# Substitutions in an antibody Fv against Streptococcus Xre

Target, the HTH-type transcriptional regulator Xre (possibly a single domain of it): MFLLLFLSRLFHKSVDYLLGVDVANNIFTERLVELRKKNDLTQQELADKIGINRGAYSNWENGKREPSFSKLIELSKLLNTTPNYLLGISDA

Starting Fv: VH: QVQLVQSGSELKKPGASVRISCKASGYTFTDYLMNWVRQAPGQGLEWMGWIDAGTGKLTYAQAFTGRFVFSLDTSVNTAYLQINSLEAGDTAVYYCARTDKHDDNVLAYWGQGTLVTVSS VL: QSALTQPPSASGSPGQSVTISCTGTSSDIRDDNLVSWYQQHPGSAPKLIIYEDSKRASGVPDRFSGSKSGNTASLTVSGLQAEDEADYYCSSGLRGGTDVFGGGTKLTVL

A model of the two together, with the target as the first chain:
């Protein structure tokens, strides 16, 4: 829930708007998959590095669940990127 | 032990509404997604969508946007499927199914199913 | 039309092995998505038998096995028994947080 409140403030959009636009979550999921593959990591390998079950990790790639802020930061470091890129706030 | 007990069969006329209940026990209801799955007579399984019992966030499969409404009553650990403006094509068995502990794409526990028959 | 394609039927004699395929046919299914398998006997609710491509659910005999190669998952039932006669469904997640079932395979034990 903290992630949605952060995005709501950043984009000046209601939490309901962000929840109702499931397609908007596609940016995060697509960039996560893209960067994992660019780093030559399987889902299992990345899940192991971040300390979660592969099934739980797959929820993030499919858009069923969101990482916590701390896990988002951890993902960004592991994938050599920024939270802003993963969230679609920046293009680089 | 996880148990999902659904309400009994329903016989309805076209244009009516129906609400199916799915009462959960044996786990923390608010920790999991509840899925709904349809099976028309002699047909395969159709995924309808899910509702997060903790947050109320929900997703419908495209074919089930509009007349199908998921809801919850967390005070009695119950998920509901309401079908409005019933059509003959809504005749089916409707299942609730709870996700796995880790992978929300995995339907680990199933209710017994509720037959809804729509006939004029 | 499902994004997961299964043969409509399969058959085998008692003691034989049968393999049921499940192939992703849509770009909405990522090539490393996890696949689950469900067994459904007539008049009963589906039962999870395989998850995470190859892990057996609790209480499922080890003659049920799952595998995946590329965009095709496989369920193999070895040492086929009469009670294995059922409908079998694969499932996977789609992009955007939705799911899909395959069309189902009716397994007949001859």
């Amino acid at each position: 829930m903290f992630l949605l409140l952060f995005l709501s403030r950043l984009f000046h959009k209601s939490v309901d708007y962000l929840l109702g636009v499931d397609v908007a979550n596609n940016i995060f999921t697509e960039r996560l998959v893209e960067l994992r593959k660019k780093n030559d990591l399987t889902q299992q390998e990345l899940a192991d590095k971040i300390g979660i079950n592969r099934g739980a990790y797959s929820n993030w790639e499919n858009g069923k669940r969101e990482p916590s802020f701390s896990k988002l930061i951890e993902l960004s470091k592991l994938l050599n990127t920024t939270p802003n890129y993963l969230l679609g706030i920046s293009d680089a | 032990q996880v148990q999902l007990v659904q309400s009994g069969s329903e016989l309805k006329k076209p244009g009516a509404s129906v609400r199916i209940s799915c009462k959960a026990s044996g786990y923390t209801f608010t920790d999991y997604l509840m899925n709904w799955v349809r099976q028309a007579p002699g047909q395969g399984l159709e995924w309808m969508g899910w509702i997060d019992a903790g947050t109320g966030k929900l997703t419908y499969a495209q074919a089930f946007t509009g007349r199908f409404v998921f809801s919850l009553d967390t005070s009695v650990n119950t998920a509901y499927l309401q079908i409005n403006s019933l059509e003959a094509g809504d005749t089916a068995v409707y299942y609730c199914a709870r996700t796995d502990k880790h992978d929300d794409n995995v339907l680990a526990y199933w209710g017994q199913g509720t037959l809804v028959t729509v006939s004029s | 039309q499902s994004a997961l394609t299964q043969p409509p039927s399969a058959s085998g004699s008692p003691g034989q092995s049968v393999t049921i395929s499940c192939t992703g046919t849509s770009s909405d299914i990522r090539d490393d998505n996890l696949v689950s398998w469900y067994q459904q006997h007539p008049g009963s609710a589906p039962k999870l038998i395989i998850y995470e491509d190859s892990k057996r659910a609790s209480g499922v005999p080890d003659r049920f096995s799952g595998s995946k190669s590329g965009n095709t998952a496989s369920l193999t039932v070895s040492g086929l028994q009469a009670e294995d006669e059922a409908d079998y469904y694969c499932s996977s997640g789609l992009r955007g947080g939705t799911d899909v079932f395959g069309g189902g395979t009716k397994l007949t034990v001859l």

The site comprised target helix residues, including R36, K37, Q43, R54, G55, N59, E61 and N62, along with loop residues N53 and G63 through E66. The heavy chain initially faced N53, G55, N59, K64 and R65, while the light chain reached from T29 and E30 across to R54 and K64. Numbering runs sequentially along each chain, without an antibody numbering scheme.

Every structure and outcome here came from computer prediction, and none was measured at the bench. Each round modified the incumbent, the best design up to that point, and was compared with it.

## Round 1: heavy-chain D to E at position 104, light-chain D to G at position 32

Heavy-chain D104 hydrogen-bonded to target N59 and K64 and formed a salt bridge with R65. Light-chain D32 paired with target R36, contacted Q43 and R54, and lay near the like-charged E61.

Predicted affinity fell sharply, and the Fv could not be placed reliably. Lengthening one acid and removing the other may both have disrupted charge pairing.

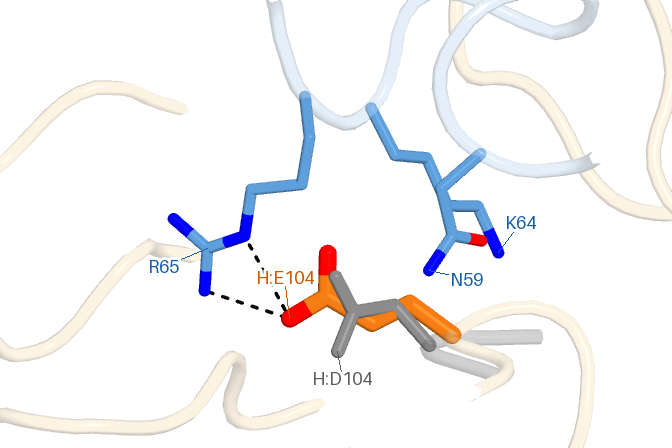
Heavy-chain D (gray) to E (orange) at position 104, with target N59, K64 and R65 in blue. Here and below, any dashes link polar atoms that lie close in one sampled model; the text goes by what most predictions agree on, which may be fewer bonds.

## Round 2: heavy-chain D to P at position 103, light-chain G to K at position 96

Heavy-chain D103 rested against target G55, and light-chain G96 grazed target N62.

The modelled interface deteriorated severely, leaving no dependable binding geometry. Proline restricts the backbone and lysine adds bulk and charge, so either could have disturbed its CDR3 loop.

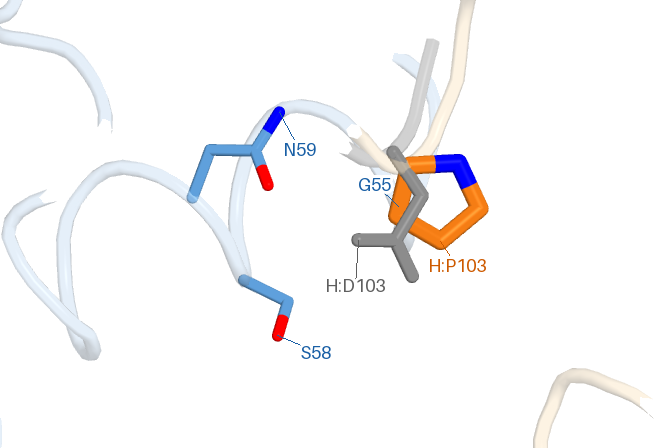
Heavy-chain D to P at position 103, with target G55, S58 and N59.

## Round 3: heavy-chain D to Q at position 103, light-chain G to I at position 96

The same residues, beside target G55 and N62 respectively, were replaced again.

This pair also scored far below the incumbent, with an uncertain placement. Both failures removed light-chain G96, hinting at a need for its small size or flexibility, but both also changed heavy-chain D103.

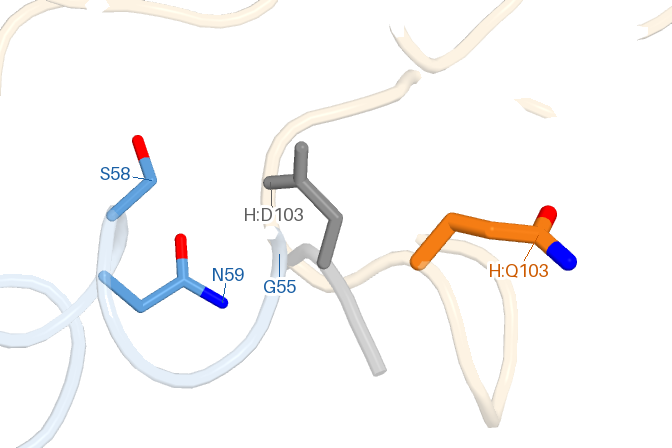
Heavy-chain D to Q at position 103, with target G55, S58 and N59.

## Round 4: heavy-chain D to L at position 103, light-chain D to E at position 99

Heavy-chain D103 lay against target G55, while light-chain D99 formed a salt bridge with target K64.

The substitutions were predicted to destabilize the complex greatly, and no trustworthy arrangement emerged. Leucine may have suited the polar surroundings poorly, or glutamate may have overreached the lysine.

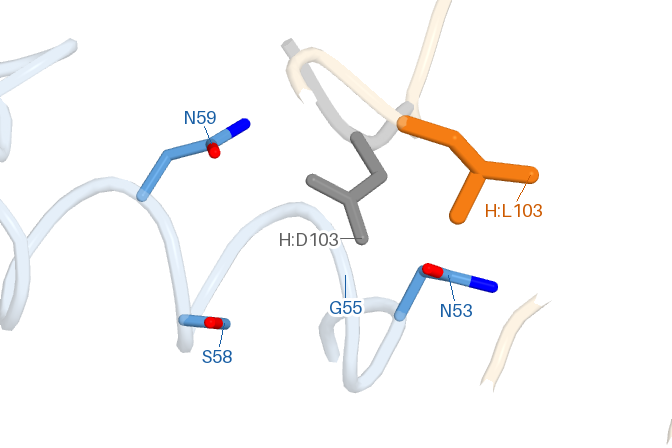
Heavy-chain D to L at position 103, with target N53, G55, S58 and N59.

## Round 5: heavy-chain D to N at position 52, light-chain N to Q at position 33

Heavy-chain D52 made a salt bridge with target R65, and light-chain N33 brushed target N62.

Predicted affinity increased, and this design became the incumbent. Heavy-chain N52 and light-chain Q33 only skimmed those same partners. Heavy-chain N105 switched its hydrogen bond from target K64 to N62, and light-chain D32 lost contact with Q43 and R54. These shifts did not clearly explain the gain, though the heavy-chain D52 salt bridge appeared dispensable.

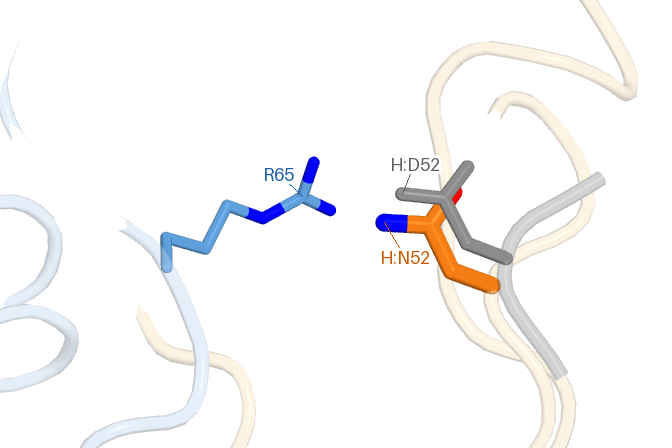
Heavy-chain D to N at position 52, with target R65.

## Round 6: heavy-chain Y to L at position 32

Heavy-chain Y32 made only glancing contact with target R65.

Predicted affinity dropped steeply. The leucine found no consistent partner. Heavy-chain D31 lost its backbone hydrogen bond to target R65, and heavy-chain H102 traded its bond to N59 for bonds to N53 and A56. The aromatic ring may have supported the neighbouring loops.

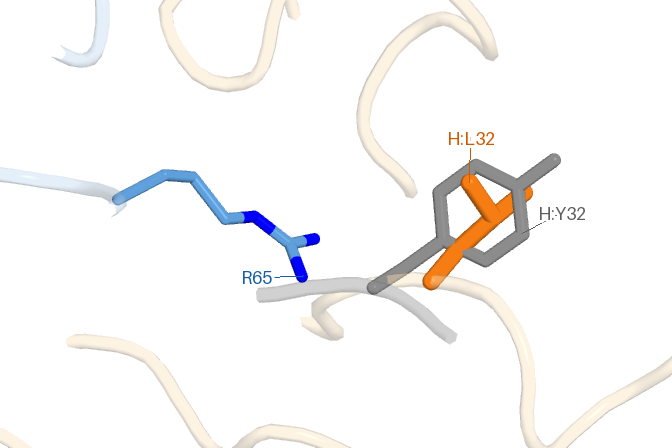
Heavy-chain Y to L at position 32, with target R65.

## Round 7: heavy-chain D to H at position 103

Heavy-chain D103 still sat against target G55.

Predicted affinity was essentially unchanged, so the incumbent stayed. Histidine kept that contact. Heavy-chain L33 gained packing against target K64, while light-chain G97 lost its backbone bond to N62. An acid seemed unnecessary here, which cast more suspicion on the light-chain substitutions in rounds 2 to 4 without settling the matter.

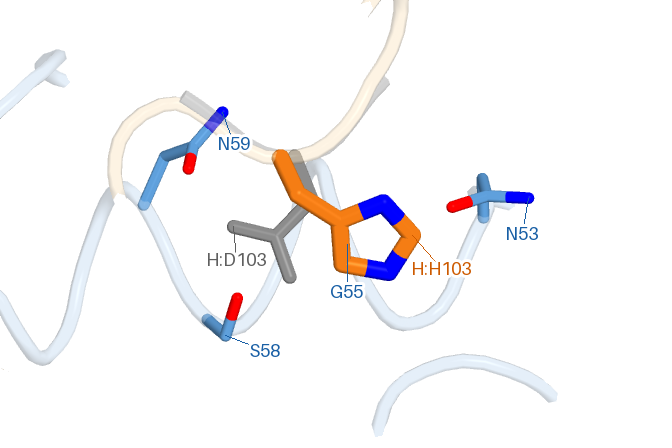
Heavy-chain D to H at position 103, with target N53, G55, S58 and N59.

## Round 8: light-chain R to Y at position 95

Light-chain R95 formed a salt bridge with target E30.

The variant scored below the incumbent. Tyrosine made no lasting target contact, and light-chain R30 also let go of target E30 and E61, bonding to N62 instead. Losing charge pairing along this edge plausibly contributed.

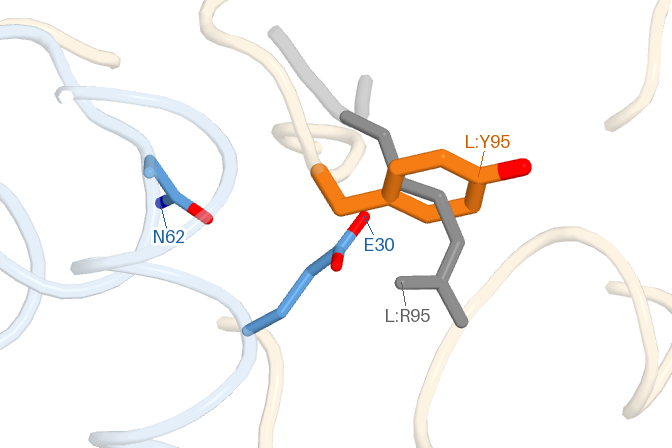
Light-chain R to Y at position 95, with target E30 and N62.

## Round 9: light-chain T to P at position 98

Light-chain T98 lay at the fringe of target K64.

The modelled interface deteriorated markedly. Proline had no persistent partner, and light-chain R30 lost target E30, V33 and E61. New heavy-chain contacts with target A56, G63 and K64 did not compensate. Proline may have distorted CDR-L3 and shifted the Fv.

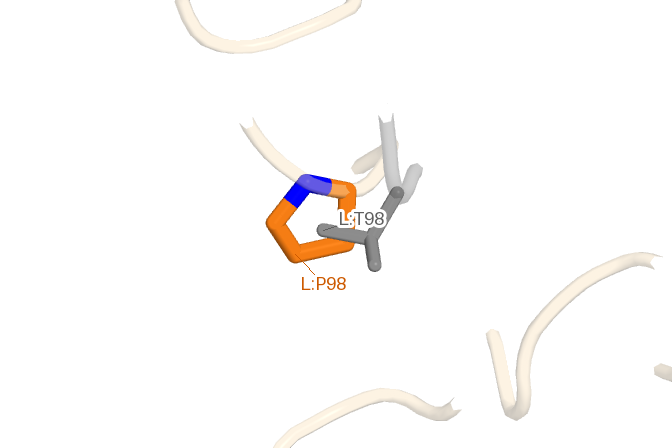
Light-chain T to P at position 98, with no target residue near enough to draw.

## Round 10: light-chain D to Y at position 32

Light-chain D32 paired with target R36, close to the negatively charged E61.

A large fall in predicted affinity followed. Y32 made a backbone hydrogen bond to target Q43, but the salt bridge vanished, and light-chain R30 lost E30, V33 and E61. Consistent with round 1, pairing with R36 seemed worth more than relieving repulsion from E61.

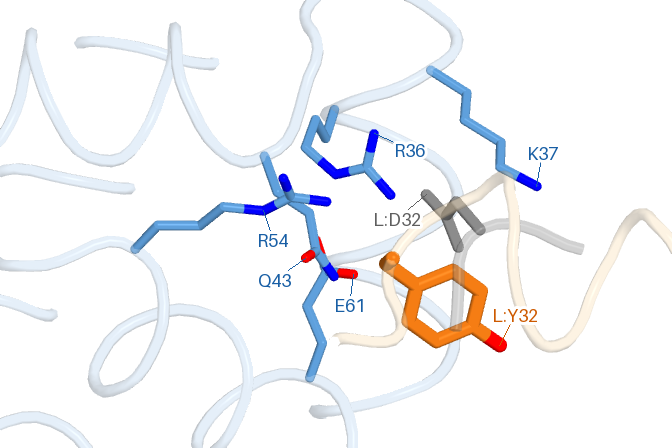
Light-chain D to Y at position 32, with target R36, K37, Q43, R54 and E61.

## Round 11: heavy-chain D to Y at position 104

Heavy-chain D104 nestled among target N59, K64 and R65, making hydrogen bonds and a salt bridge.

Predicted affinity decreased. Tyrosine preserved the backbone bonds and the packing against K64 and R65, but lost the side-chain bond to N59 and the R65 salt bridge. Heavy-chain D31 also released R65. Together with round 1, this suggested that a short acid fitted best.

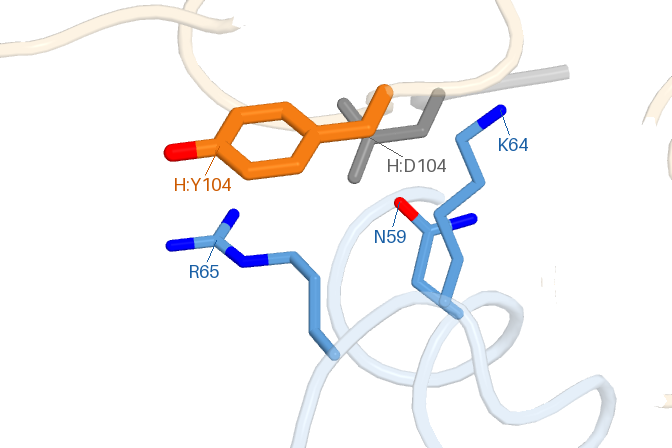
Heavy-chain D to Y at position 104, with target N59, K64 and R65.

## Round 12: light-chain G to V at position 97

Light-chain G97 shared a backbone-to-backbone hydrogen bond with target N62.

Valine was predicted to destabilize the complex substantially. It leaned against target G63 instead, and light-chain R30 and R95 both lost their salt bridges to E30. A branched side chain probably hindered the loop's close approach.

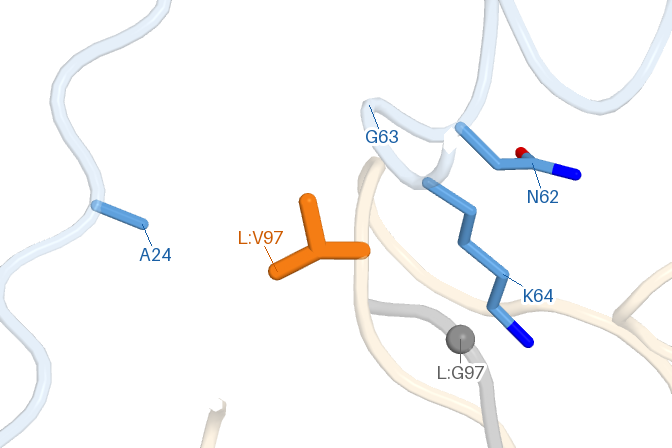
Light-chain G to V at position 97, with target A24, N62, G63 and K64.

## Round 13: heavy-chain H to Y at position 102, light-chain E to D at position 52

Heavy-chain H102 lay against target N53 and G55, with its backbone bonded to N59. Light-chain E52 scarcely reached target R54 and G55.

The modelled interface improved, and both substitutions were carried forward. Heavy-chain Y102 kept the histidine's contacts, while light-chain D52 gained a salt bridge with R54. The shorter acid may have been better positioned, although neither substitution was tested alone.

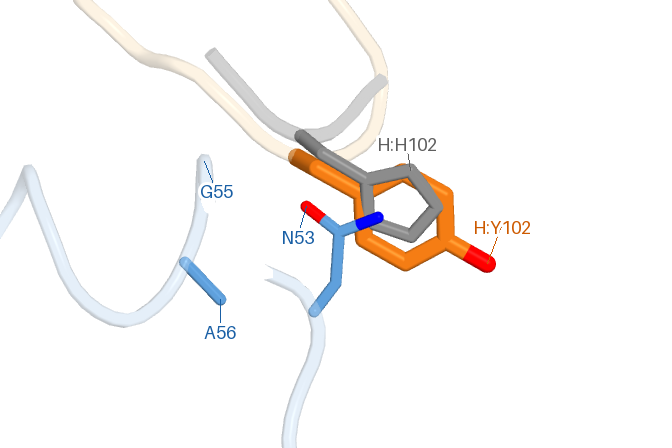
Heavy-chain H to Y at position 102, with target N53, G55 and A56.

## Round 14: light-chain L to R at position 34

Light-chain L34 was in packing contact with target R54.

Predicted affinity rose, making this the new incumbent. R34 kept the contact despite the like charges, while light-chain R30 and R95 lost their salt bridges to target E30. The contacts did not explain the gain. Arginines can stack when nearby acids offset their charge, which was one possibility.

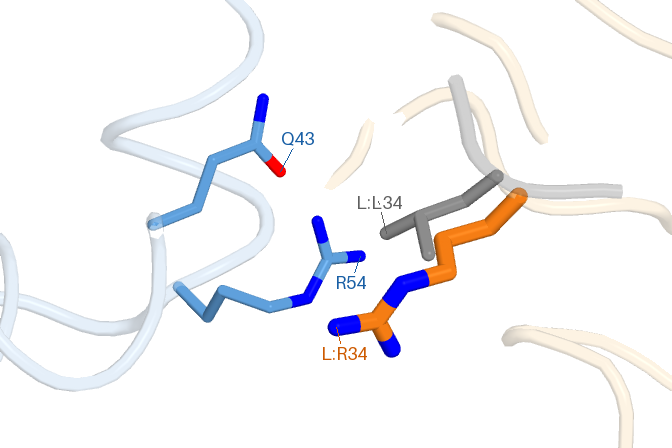
Light-chain L to R at position 34, with target Q43 and R54.

## Round 15: heavy-chain Y to D at position 32, light-chain R to Q at position 30

Heavy-chain Y32 grazed target R65, and light-chain R30 by now had no regular target partner.

The pair scored far below the incumbent. Heavy-chain D32 only brushed R65, light-chain Q30 remained unengaged, and heavy-chain Y102 gained a backbone bond to target A56. Round 6 made loss of the tyrosine the likelier cause, though the glutamine could have contributed.

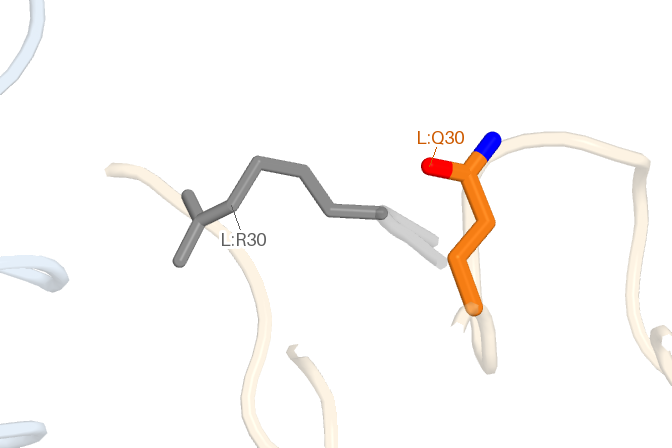
Light-chain R to Q at position 30, with the old binder overlaid on the new pose and no target residue near enough to draw.

## Round 16: heavy-chain D to S at position 31, heavy-chain Y to F at position 102

Heavy-chain D31 bonded through its backbone to target R65. Heavy-chain Y102 contacted target N53 and made a backbone bond to N59.

Predicted affinity held about level, and the incumbent was retained. S31 and F102 preserved these contacts, suggesting that neither the carboxylate nor the tyrosine hydroxyl was essential.

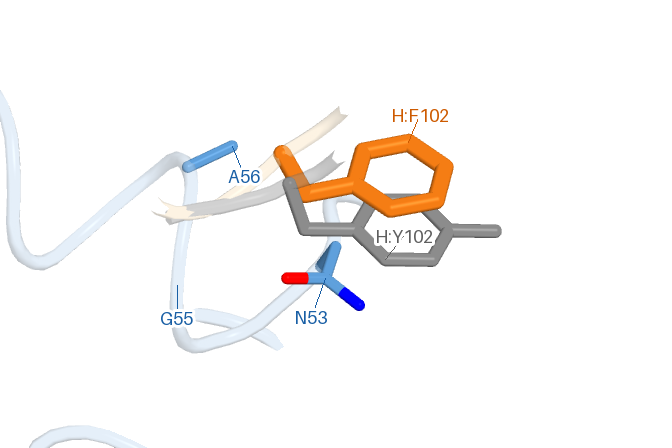
Heavy-chain Y to F at position 102, with target N53, G55 and A56.

## The resulting design

The best design came from round 14: VH: QVQLVQSGSELKKPGASVRISCKASGYTFTDYLMNWVRQAPGQGLEWMGWINAGTGKLTYAQAFTGRFVFSLDTSVNTAYLQINSLEAGDTAVYYCARTDKYDDNVLAYWGQGTLVTVSS VL: QSALTQPPSASGSPGQSVTISCTGTSSDIRDDQRVSWYQQHPGSAPKLIIYDDSKRASGVPDRFSGSKSGNTASLTVSGLQAEDEADYYCSSGLRGGTDVFGGGTKLTVL

It carried heavy-chain N52 and Y102 with light-chain Q33, R34 and D52. Its predicted affinity was far above the starting design's, and its interface was modelled with confidence.

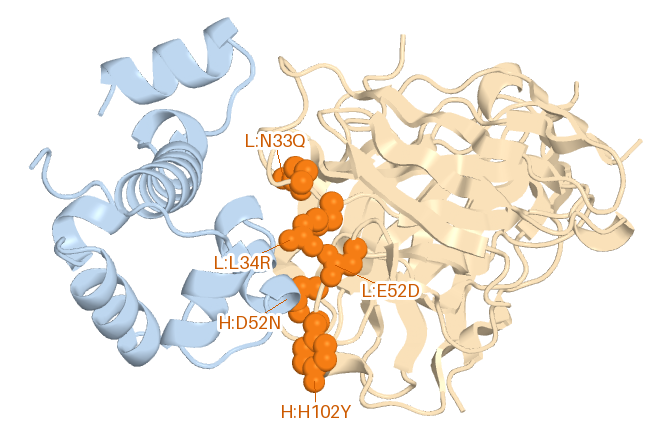
The whole complex, with the target pale blue, the binder pale orange and side chains differing from the start as orange spheres.

## What the target wants from a binder

The predictions favored short acids facing the target's basic residues. Heavy-chain D104 at R65 and light-chain D32 at R36 had the most direct support. In the best model, light-chain D31 also paired with target K37, light-chain D99 with K64, and both light-chain D52 and heavy-chain D103 with R54.

Around these, heavy-chain L33 and W50 supplied nonpolar packing against target K64, heavy-chain K57 paired with E66, and light-chain Q33 bonded to N62. An aromatic ring suited heavy-chain position 102 beside target N53, and arginine outperformed leucine at light-chain position 34 beside R54. Salt bridges to target E30 were absent from the best model.

The predictions argued against replacing heavy-chain Y32, light-chain R95 or the best-supported aspartates, and against bulk or rigidity in light-chain positions 96 to 98, where the evidence was clearest for keeping G97 and avoiding proline at 98.